# Reshaping a nanobody interface on a phage tail protein

The target is a phage tail protein, or possibly one domain of it: MMIAFYDNQPAKLEAVGNGSYVYRFNIQKVEKPATVEPSELASDDEAPVQEQWKCEEATVWAPLSSNKITETVITEKWDNNREQKLVNEFNAANLGMIGGAKSSEEAKAKIEAYKAYLSERATLKAQVDADCLEYGIL

The starting binder is a nanobody of 117 residues: DVQLVESGGGVVQPGGSLRLSCVASGYPFSDLLLGWYRQAPGKEREKVAHINSESNTDYADSAKGRFTISRDESKNTVYLQMNSLRPEDTAAYYCRAFHVPTVKIYWGQGTLVTVSS

A model of the two together, with the target as the first chain:
């Protein structure tokens, strides 16, 4: 998953021109210290800030569909190794193999981590579906 | 650029039917995802229906079961068949085209639908 910064608010979907598209999500305005020449800096004032737009983005190849965008975004955010670890630790926690018991704090933390992953995945899918519906992409 | 020309609006009694048409030109019709939107006075424009190049459809809840979107590739035309019309369906109806290769949205000028006794 690539994090990107733009000086102006980027589009949610952009055609690259080579048969691929960039899908952007979690678009938010951020501030960072501006770079100024020493002669431009006010005396005791704080350095000026520069506004930018932070987002996550994924490259999706044609043809566009909501499922293809969703699959691309999810697999870039949680690769197979990360997902496998979450699942394996969830199963081990439920079998009492972590922290000496299923009720241990360590086991509970692994169960909560998997639940958080499932919740975040569902939220991201809903966001992709809503963005696609805005364009009429089904 | 795409040009969209709507027609078929008018005045109809509650329970009546109307068919809206929208002719698209400027880009190949198969590159367009098409839809109908409506805007009642004092309200925001809202989706009514979308149809993609494979004729898969999506409807707003207010339209399900009463309205049908369709497309005719030979006439470069998208239709909205509106049945069982209610006074709350009164609005300006707009054709919308999304040109997939360039990720650009185009709007028609609208056609007025009035449902009143």
């Amino acid at each position: 998953m690539m994090i990107a910064f733009y000086d102006n608010q980027p589009a949610k979907l952009e055609a690259v021109g080579n048969g691929s598209y960039v899908y952007r999500f979690n678009i938010q305005k951020v501030e960072k210290p501006a770079t100024v020449e020493p002669s431009e800096l006010a005396s005791d004032d704080e350095a000026p800030v520069q506004e930018q737009w932070k987002c996550e983005e994924a490259t999706v190849w044609a043809p566009l569909s909501s499922n293809k965008i969703t699959e691309t975004v999810i697999t870039e955010k949680w690769d197979n190794n990360r997902e496998q670890k979450l699942v394996n630790e969830f199963n081990a926690a439920n079998l009492g193999m972590i922290g000496g018991a299923k009720s241990s704090e360590e086991a509970k933390a692994k169960i909560e981590a998997y639940k958080a992953y499932l919740s975040e995945r569902a939220t991201l899918k809903a966001q992709v579906d809503a963005d696609c519906l805005e364009y009429g992409i089904l | 650029d795409v040009q969209l020309v709507e027609s078929g609006g008018g005045v109809v009694q509650p329970g009546g039917s109307l068919r809206l048409s929208c002719v698209a030109s400027g880009y190949p019709f198969s590159d367009l995802l098409l839809g109908w939107y409506r805007q009642a006075p004092g309200k925001e424009r809202e989706k009514v229906a979308h149809i993609n190049s494979e004729s898969n459809t999506d409807y707003a809840d207010s339209a399900k079961g009463r309205f049908t979107i369709s497309r005719d590739e030979s006439k470069n035309t998208v239709y909205l068949q509106m049945n069982s019309l209610r006074p709350e369906d009164t609005a300006a109806y707009y054709c919308r085209a999304f040109h997939v290769p360039t990720v650009k949205i185009y709007w028609g000028q609208g056609t007025l639908v009035t449902v009143s006794s």

The site centers on the end of the target sequence, where helical residues L133, E134 and Y135 lead into a loop made of G136, I137 and L138. Nearby lie the target's strand residues L13, E14, A15 and Y21, and its loop residue L64. Positions are counted sequentially along each chain, with no antibody numbering scheme.

All structures and binding outcomes here are computational estimates, and none has been measured. Each mutant carries one substitution and is compared with the parent sequence, meaning the best design up to that point.

## Around the target's Y135 to L138 segment

With I to K at position 105, in CDR3, the binder is likely to be far looser than the parent sequence. The original isoleucine packs against target Y135, whereas the lysine mutant has no reliable predicted pose. A plausible reading is that a flexible, charged side chain is a poor substitute for a nonpolar one beside this ring. The binder keeps I105.

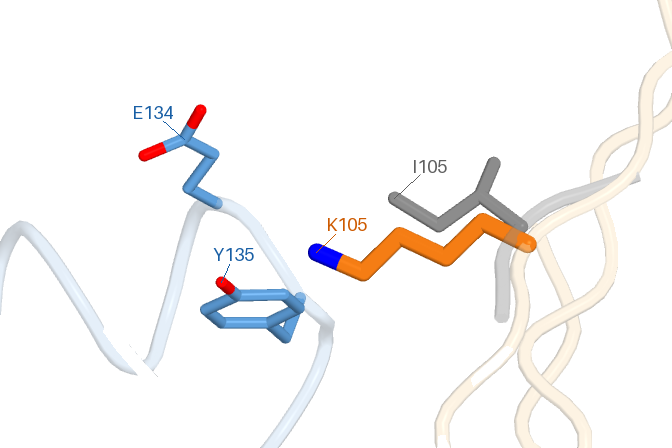
I to K at binder position 105, laid onto the parent's pose near target E134 and Y135, with the old side chain gray, the new one orange and target residues blue. In every panel, a dashed line is a polar contact in that particular model; a bond that most other predictions lack is treated as absent in the text.

The T to F substitution at position 57, in CDR2, is predicted to compromise affinity. Threonine only grazes target L138, and with phenylalanine the complex cannot be modelled with confidence. So small an original contact does not explain the loss, although a bulky ring may be hard to accommodate in this part of the binder. T57 stays.

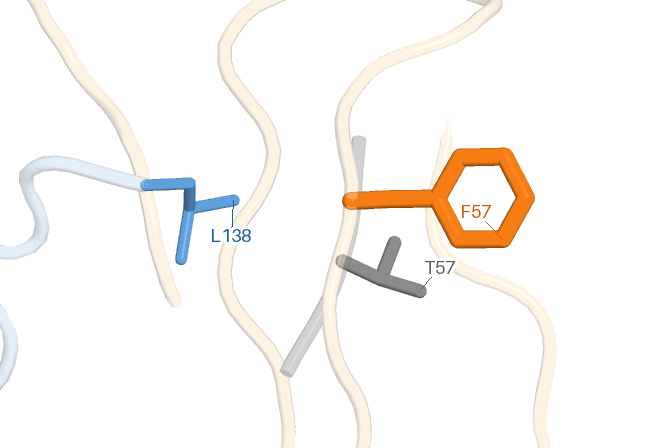
T to F at binder position 57, with target L138.

Our model suggests that H to I at position 50, also in CDR2, enhances recognition of the target. Histidine makes a hydrogen bond to the backbone of target L133 and rests against G136. Isoleucine gives up that bond, keeps G136 and adds packing on L138, while binder V103 gains a contact with target Y135.

Glycine has no side chain, so a compact nonpolar group can approach it closely and still reach a nearby leucine. That fit seems to be worth more here than the hydrogen bond. I50 enters the parent sequence.

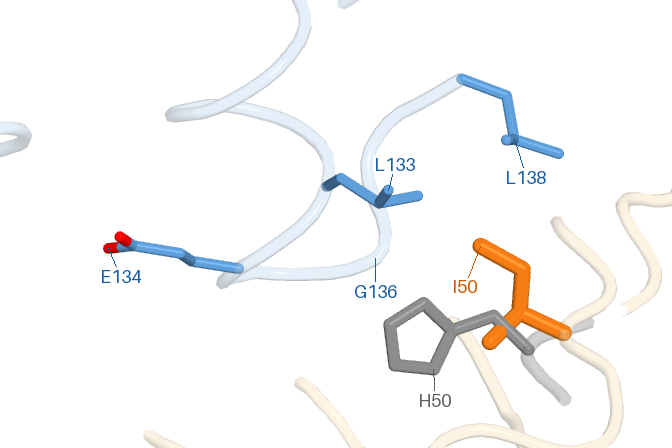
H to I at binder position 50, with target L133, E134, G136 and L138.

With D to L at position 58, in CDR2, binding is likely on par with the parent sequence. The aspartate, which lay against target L133 in the starting design, now packs on L138, and leucine does the same. Pairing two leucines looks attractive on paper, but it brings no new partner and no evident benefit. D58 is retained.

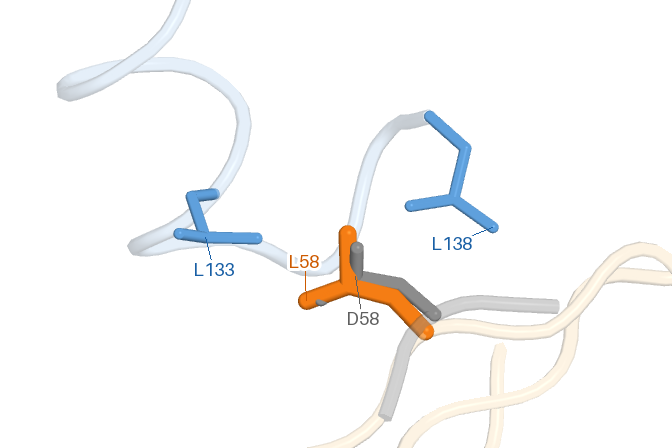
D to L at binder position 58, with target L133 and L138.

The F to L substitution at position 98, in CDR3, is predicted to boost affinity. Both side chains pack against target Y135 and I137, so the contacts alone do not account for the gain. Leucine is still hydrophobic but is smaller than a rigid phenyl ring, and it may settle more easily against the two residues. L98 joins I50 in the parent sequence.

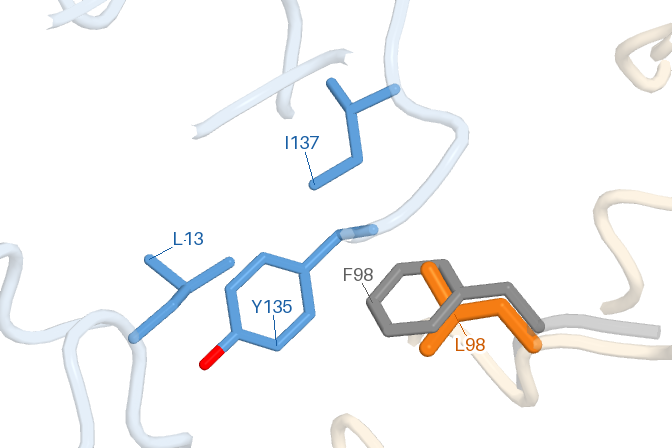
F to L at binder position 98, with target L13, Y135 and I137.

## CDR2 beside target L138

Our model suggests that N to E at position 56 has little effect on recognition. Asparagine and glutamate each make only a glancing contact with target L138. Binder R96 picks up packing on target Y135, without shifting the outcome. Position 56 appears peripheral enough to accept a negative charge, and the parent sequence keeps its asparagine.

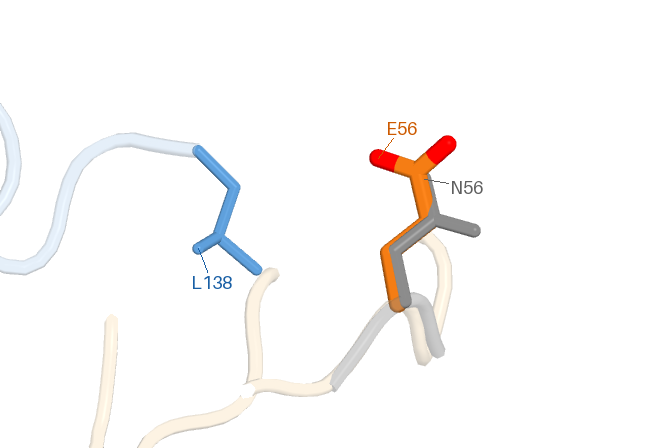
N to E at binder position 56, with target L138.

With D to L at position 58, this time in a binder that carries L98, the mutant is again likely to bind about as well as the parent sequence. Either residue packs on target L138, and binder N52 now comes against L138 too. The same result in two backgrounds suggests that this contact depends little on whether the side chain is acidic or nonpolar. D58 remains.

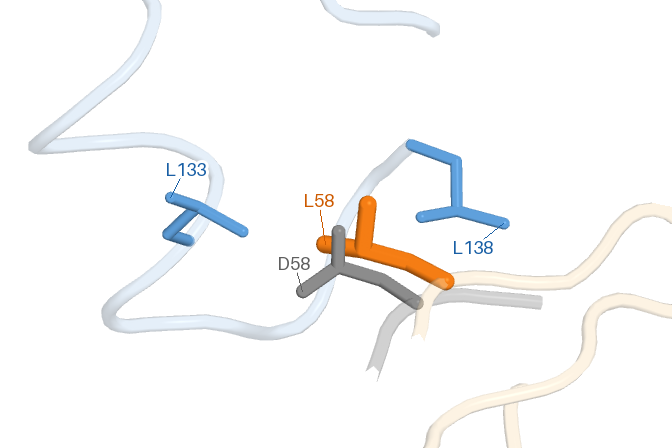
D to L at binder position 58 in the L98 background, with target L133 and L138.

The I to M substitution at position 50 is predicted to compromise affinity severely. Methionine touches the same target residues as isoleucine, G136 and L138, and binder N52 gains packing on L138, so the contacts offer no explanation for the drop.

Taken with the histidine result, this suggests that position 50 depends on shape as well as hydrophobicity. Isoleucine branches close to the backbone and is fairly rigid, while methionine is long and flexible and may fill the space less well. I50 is kept.

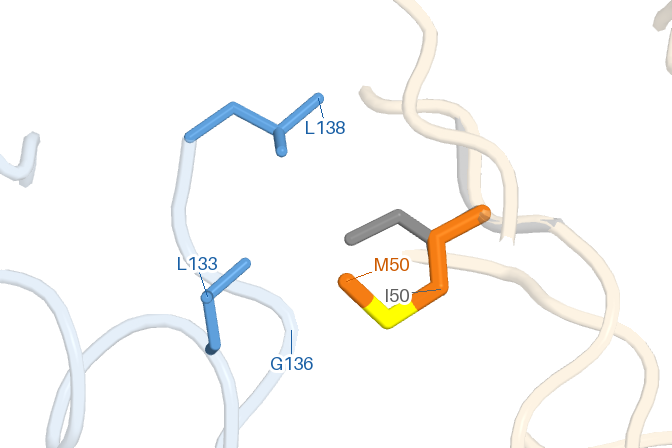
I to M at binder position 50, with target L133, G136 and L138.

Our model suggests that N to I at position 52 greatly hinders recognition. In the parent sequence, the asparagine just brushes target L138. The mutant is modelled in a different pose, with isoleucine against target E112 and A116. These contacts reflect a rearranged complex, so they cannot be counted as additions to the existing interface. Asparagine may help to hold CDR2 in a suitable shape, and it stays.

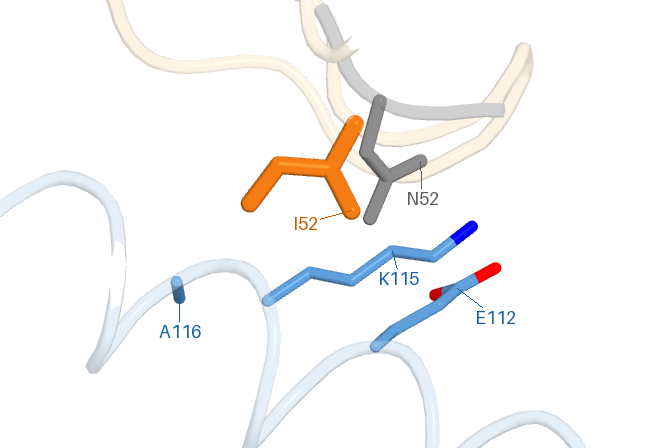
N to I at binder position 52, with the old binder laid onto the new pose beside target E112, K115 and A116.

## CDR3 against the strands and the helix end

With V to I at position 103, the binder is likely about as tight as the parent sequence. Valine nestles among target L13, A15, Y21 and Y135, bridging the strands and the helix. Isoleucine meets the same residues. This largely nonpolar patch seems to have room for an extra methylene group without rewarding it, and V103 is retained.

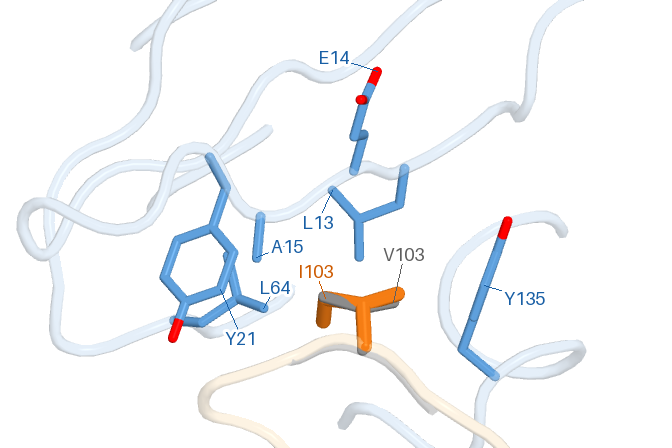
V to I at binder position 103, with target L13, E14, A15, Y21, L64 and Y135.

The R to N substitution at position 96 is predicted to cause a large loss of affinity. Arginine forms hydrogen bonds to the backbone of target E134 and Y135, while the asparagine mutant yields no dependable pose. Backbone carbonyls at the end of a helix often lack partners, and arginine's long, positively charged side chain is well suited to them. Asparagine can also donate hydrogen bonds, but it is neutral and probably too short. R96 stays.

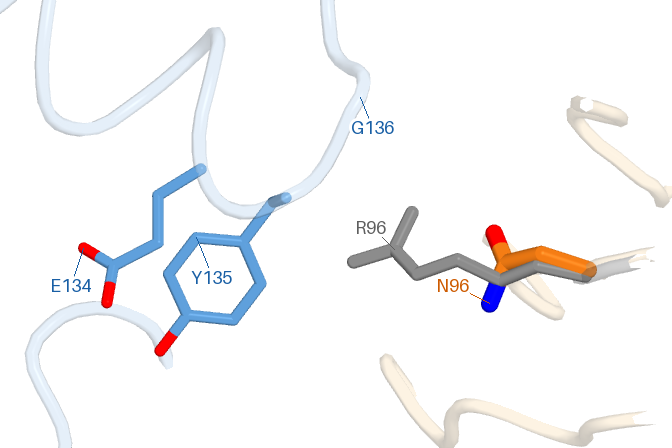
R to N at binder position 96, laid onto the parent's pose near target E134, Y135 and G136.

Our model suggests that R to E at position 96 strongly hinders recognition. Again no convincing complex emerges to replace the one with arginine's backbone hydrogen bonds. Charged glutamate cannot donate such bonds, and it would bring a negative charge toward carbonyl oxygens and the acidic target E134. Since neutral asparagine also fares badly, repulsion is unlikely to be the whole story, and losing arginine's reach and donor groups may be the shared cause. The parent sequence keeps R96.

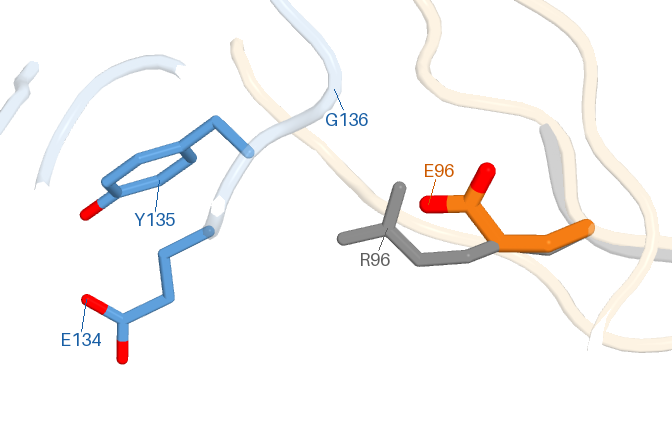
R to E at binder position 96, laid onto the parent's pose near target E134, Y135 and G136.

## CDR1 at target I137

With L to F at position 33, the binder is likely tighter than the parent sequence. Leucine and phenylalanine both pack on target I137, so no new partner explains the improvement. The broader ring may cover that nonpolar side chain more fully. The same exchange runs the other way at position 98, which shows how local the preference for size can be. F33 is carried forward with I50 and L98.

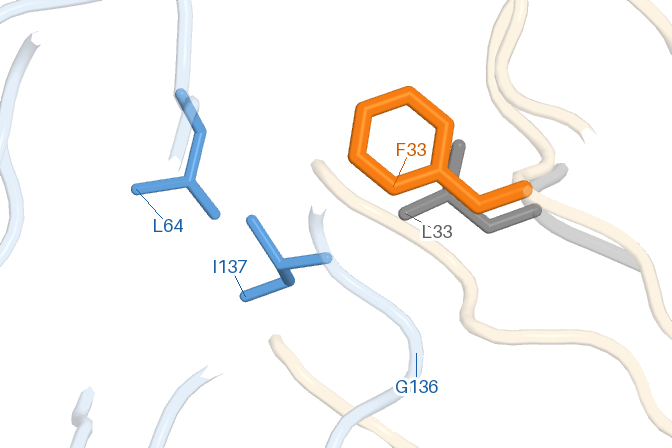
L to F at binder position 33, with target L64, G136 and I137.

The F to V substitution at position 33 is predicted to lower affinity. Valine loses the packing on target I137 and is left with a marginal contact at G136. The three residues seen here fit a simple interpretation: valine is too short to reach I137, leucine reaches it, and phenylalanine covers it best. F33 stays.

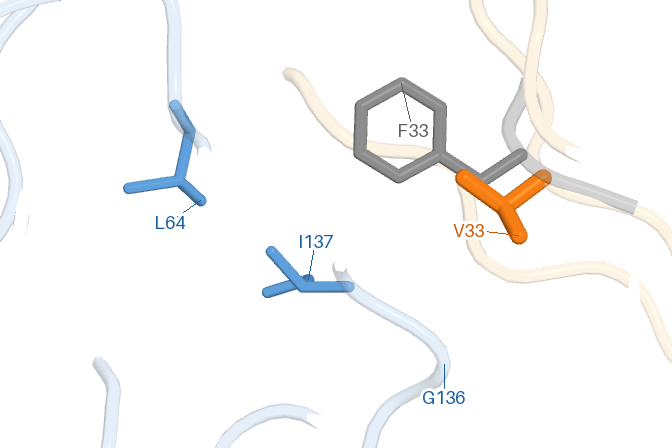
F to V at binder position 33, with target L64, G136 and I137.

## CDR3 around target Y21 and Y135

Our model suggests that V to R at position 103 sharply impairs recognition. Valine sits against target L13, A15, Y21 and Y135, but no trustworthy pose is found for the arginine mutant. A patch that accepts valine and isoleucine alike probably cannot house a much longer, charged side chain. V103 is kept.

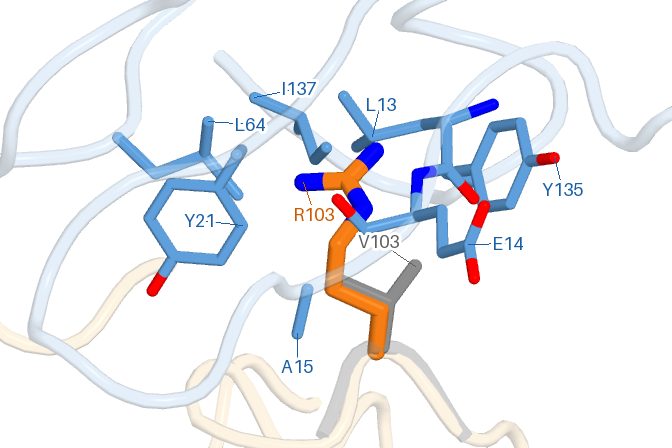
V to R at binder position 103, laid onto the parent's pose near target L13, A15, Y21 and Y135.

With I to L at position 105, binding is likely to match that of the parent sequence. Isoleucine packs on target Y135, whereas leucine touches it only lightly. Because this looser contact is tolerated, the earlier lysine result may owe more to the added charge than to lost packing. I105 remains.

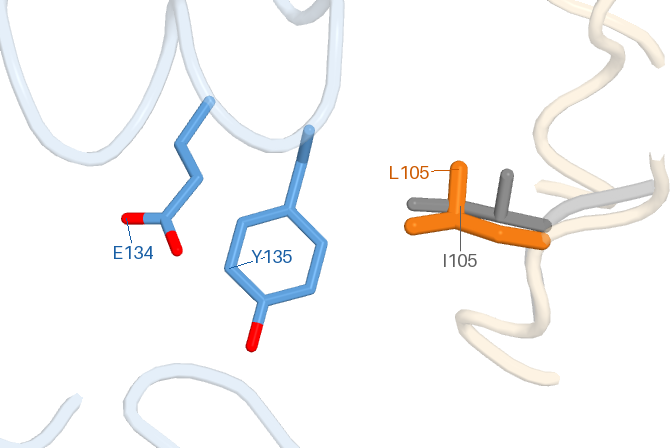
I to L at binder position 105, with target E134 and Y135.

The V to K substitution at position 100 is predicted to reduce affinity greatly. The hydrogen bond from the binder's backbone to target Y21 survives, but valine's packing on target L64 disappears, as does the contact between binder D58 and target L138. The backbone bond is apparently not enough, and a nonpolar side chain seems to suit the spot beside L64 better than a charged one. V100 stays.

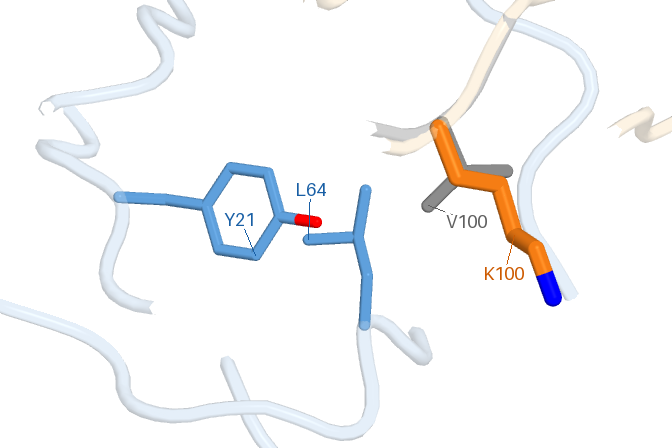
V to K at binder position 100, with target Y21 and L64.

## The assembled interface

The best design combines L to F at position 33, H to I at position 50 and F to L at position 98. Its interface is modelled with confidence, and it is predicted to bind far better than the starting nanobody.

Its sequence is: DVQLVESGGGVVQPGGSLRLSCVASGYPFSDLFLGWYRQAPGKEREKVAIINSESNTDYADSAKGRFTISRDESKNTVYLQMNSLRPEDTAAYYCRALHVPTVKIYWGQGTLVTVSS

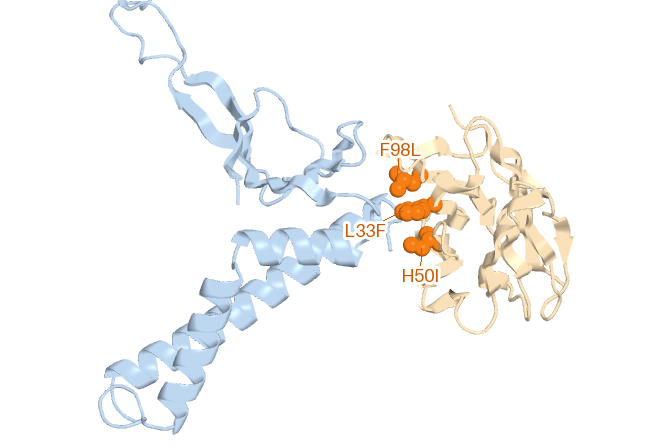
The whole final complex, with the target pale blue, the binder pale orange and the side chains that differ from the start as orange spheres.

The predictions favor a mostly nonpolar surface fitted around target Y135 to L138 and anchored by one arginine. Binder R96 supplies the hydrogen bonds to the backbone of target E134 and Y135. Around it, the preferred side chains are a large aromatic at position 33 for target I137, a compact branched isoleucine at 50 for G136 and L138, and leucine at 98 for Y135 and I137.

The rest of the CDR3 contact favors aliphatic residues: valine at 100 beside target Y21 and L64, valine or isoleucine at 103 between the strands and Y135, and isoleucine or leucine at 105. Positions 56 and 58 tolerate the substitutions tried but gain nothing from them.

The predictions argue against replacing R96, placing long positive side chains at 100, 103 or 105, shrinking position 33 to valine, or using methionine at 50. They also disfavor isoleucine at 52 and phenylalanine at 57, where extra hydrophobic bulk near target L138 appears to unsettle the pose.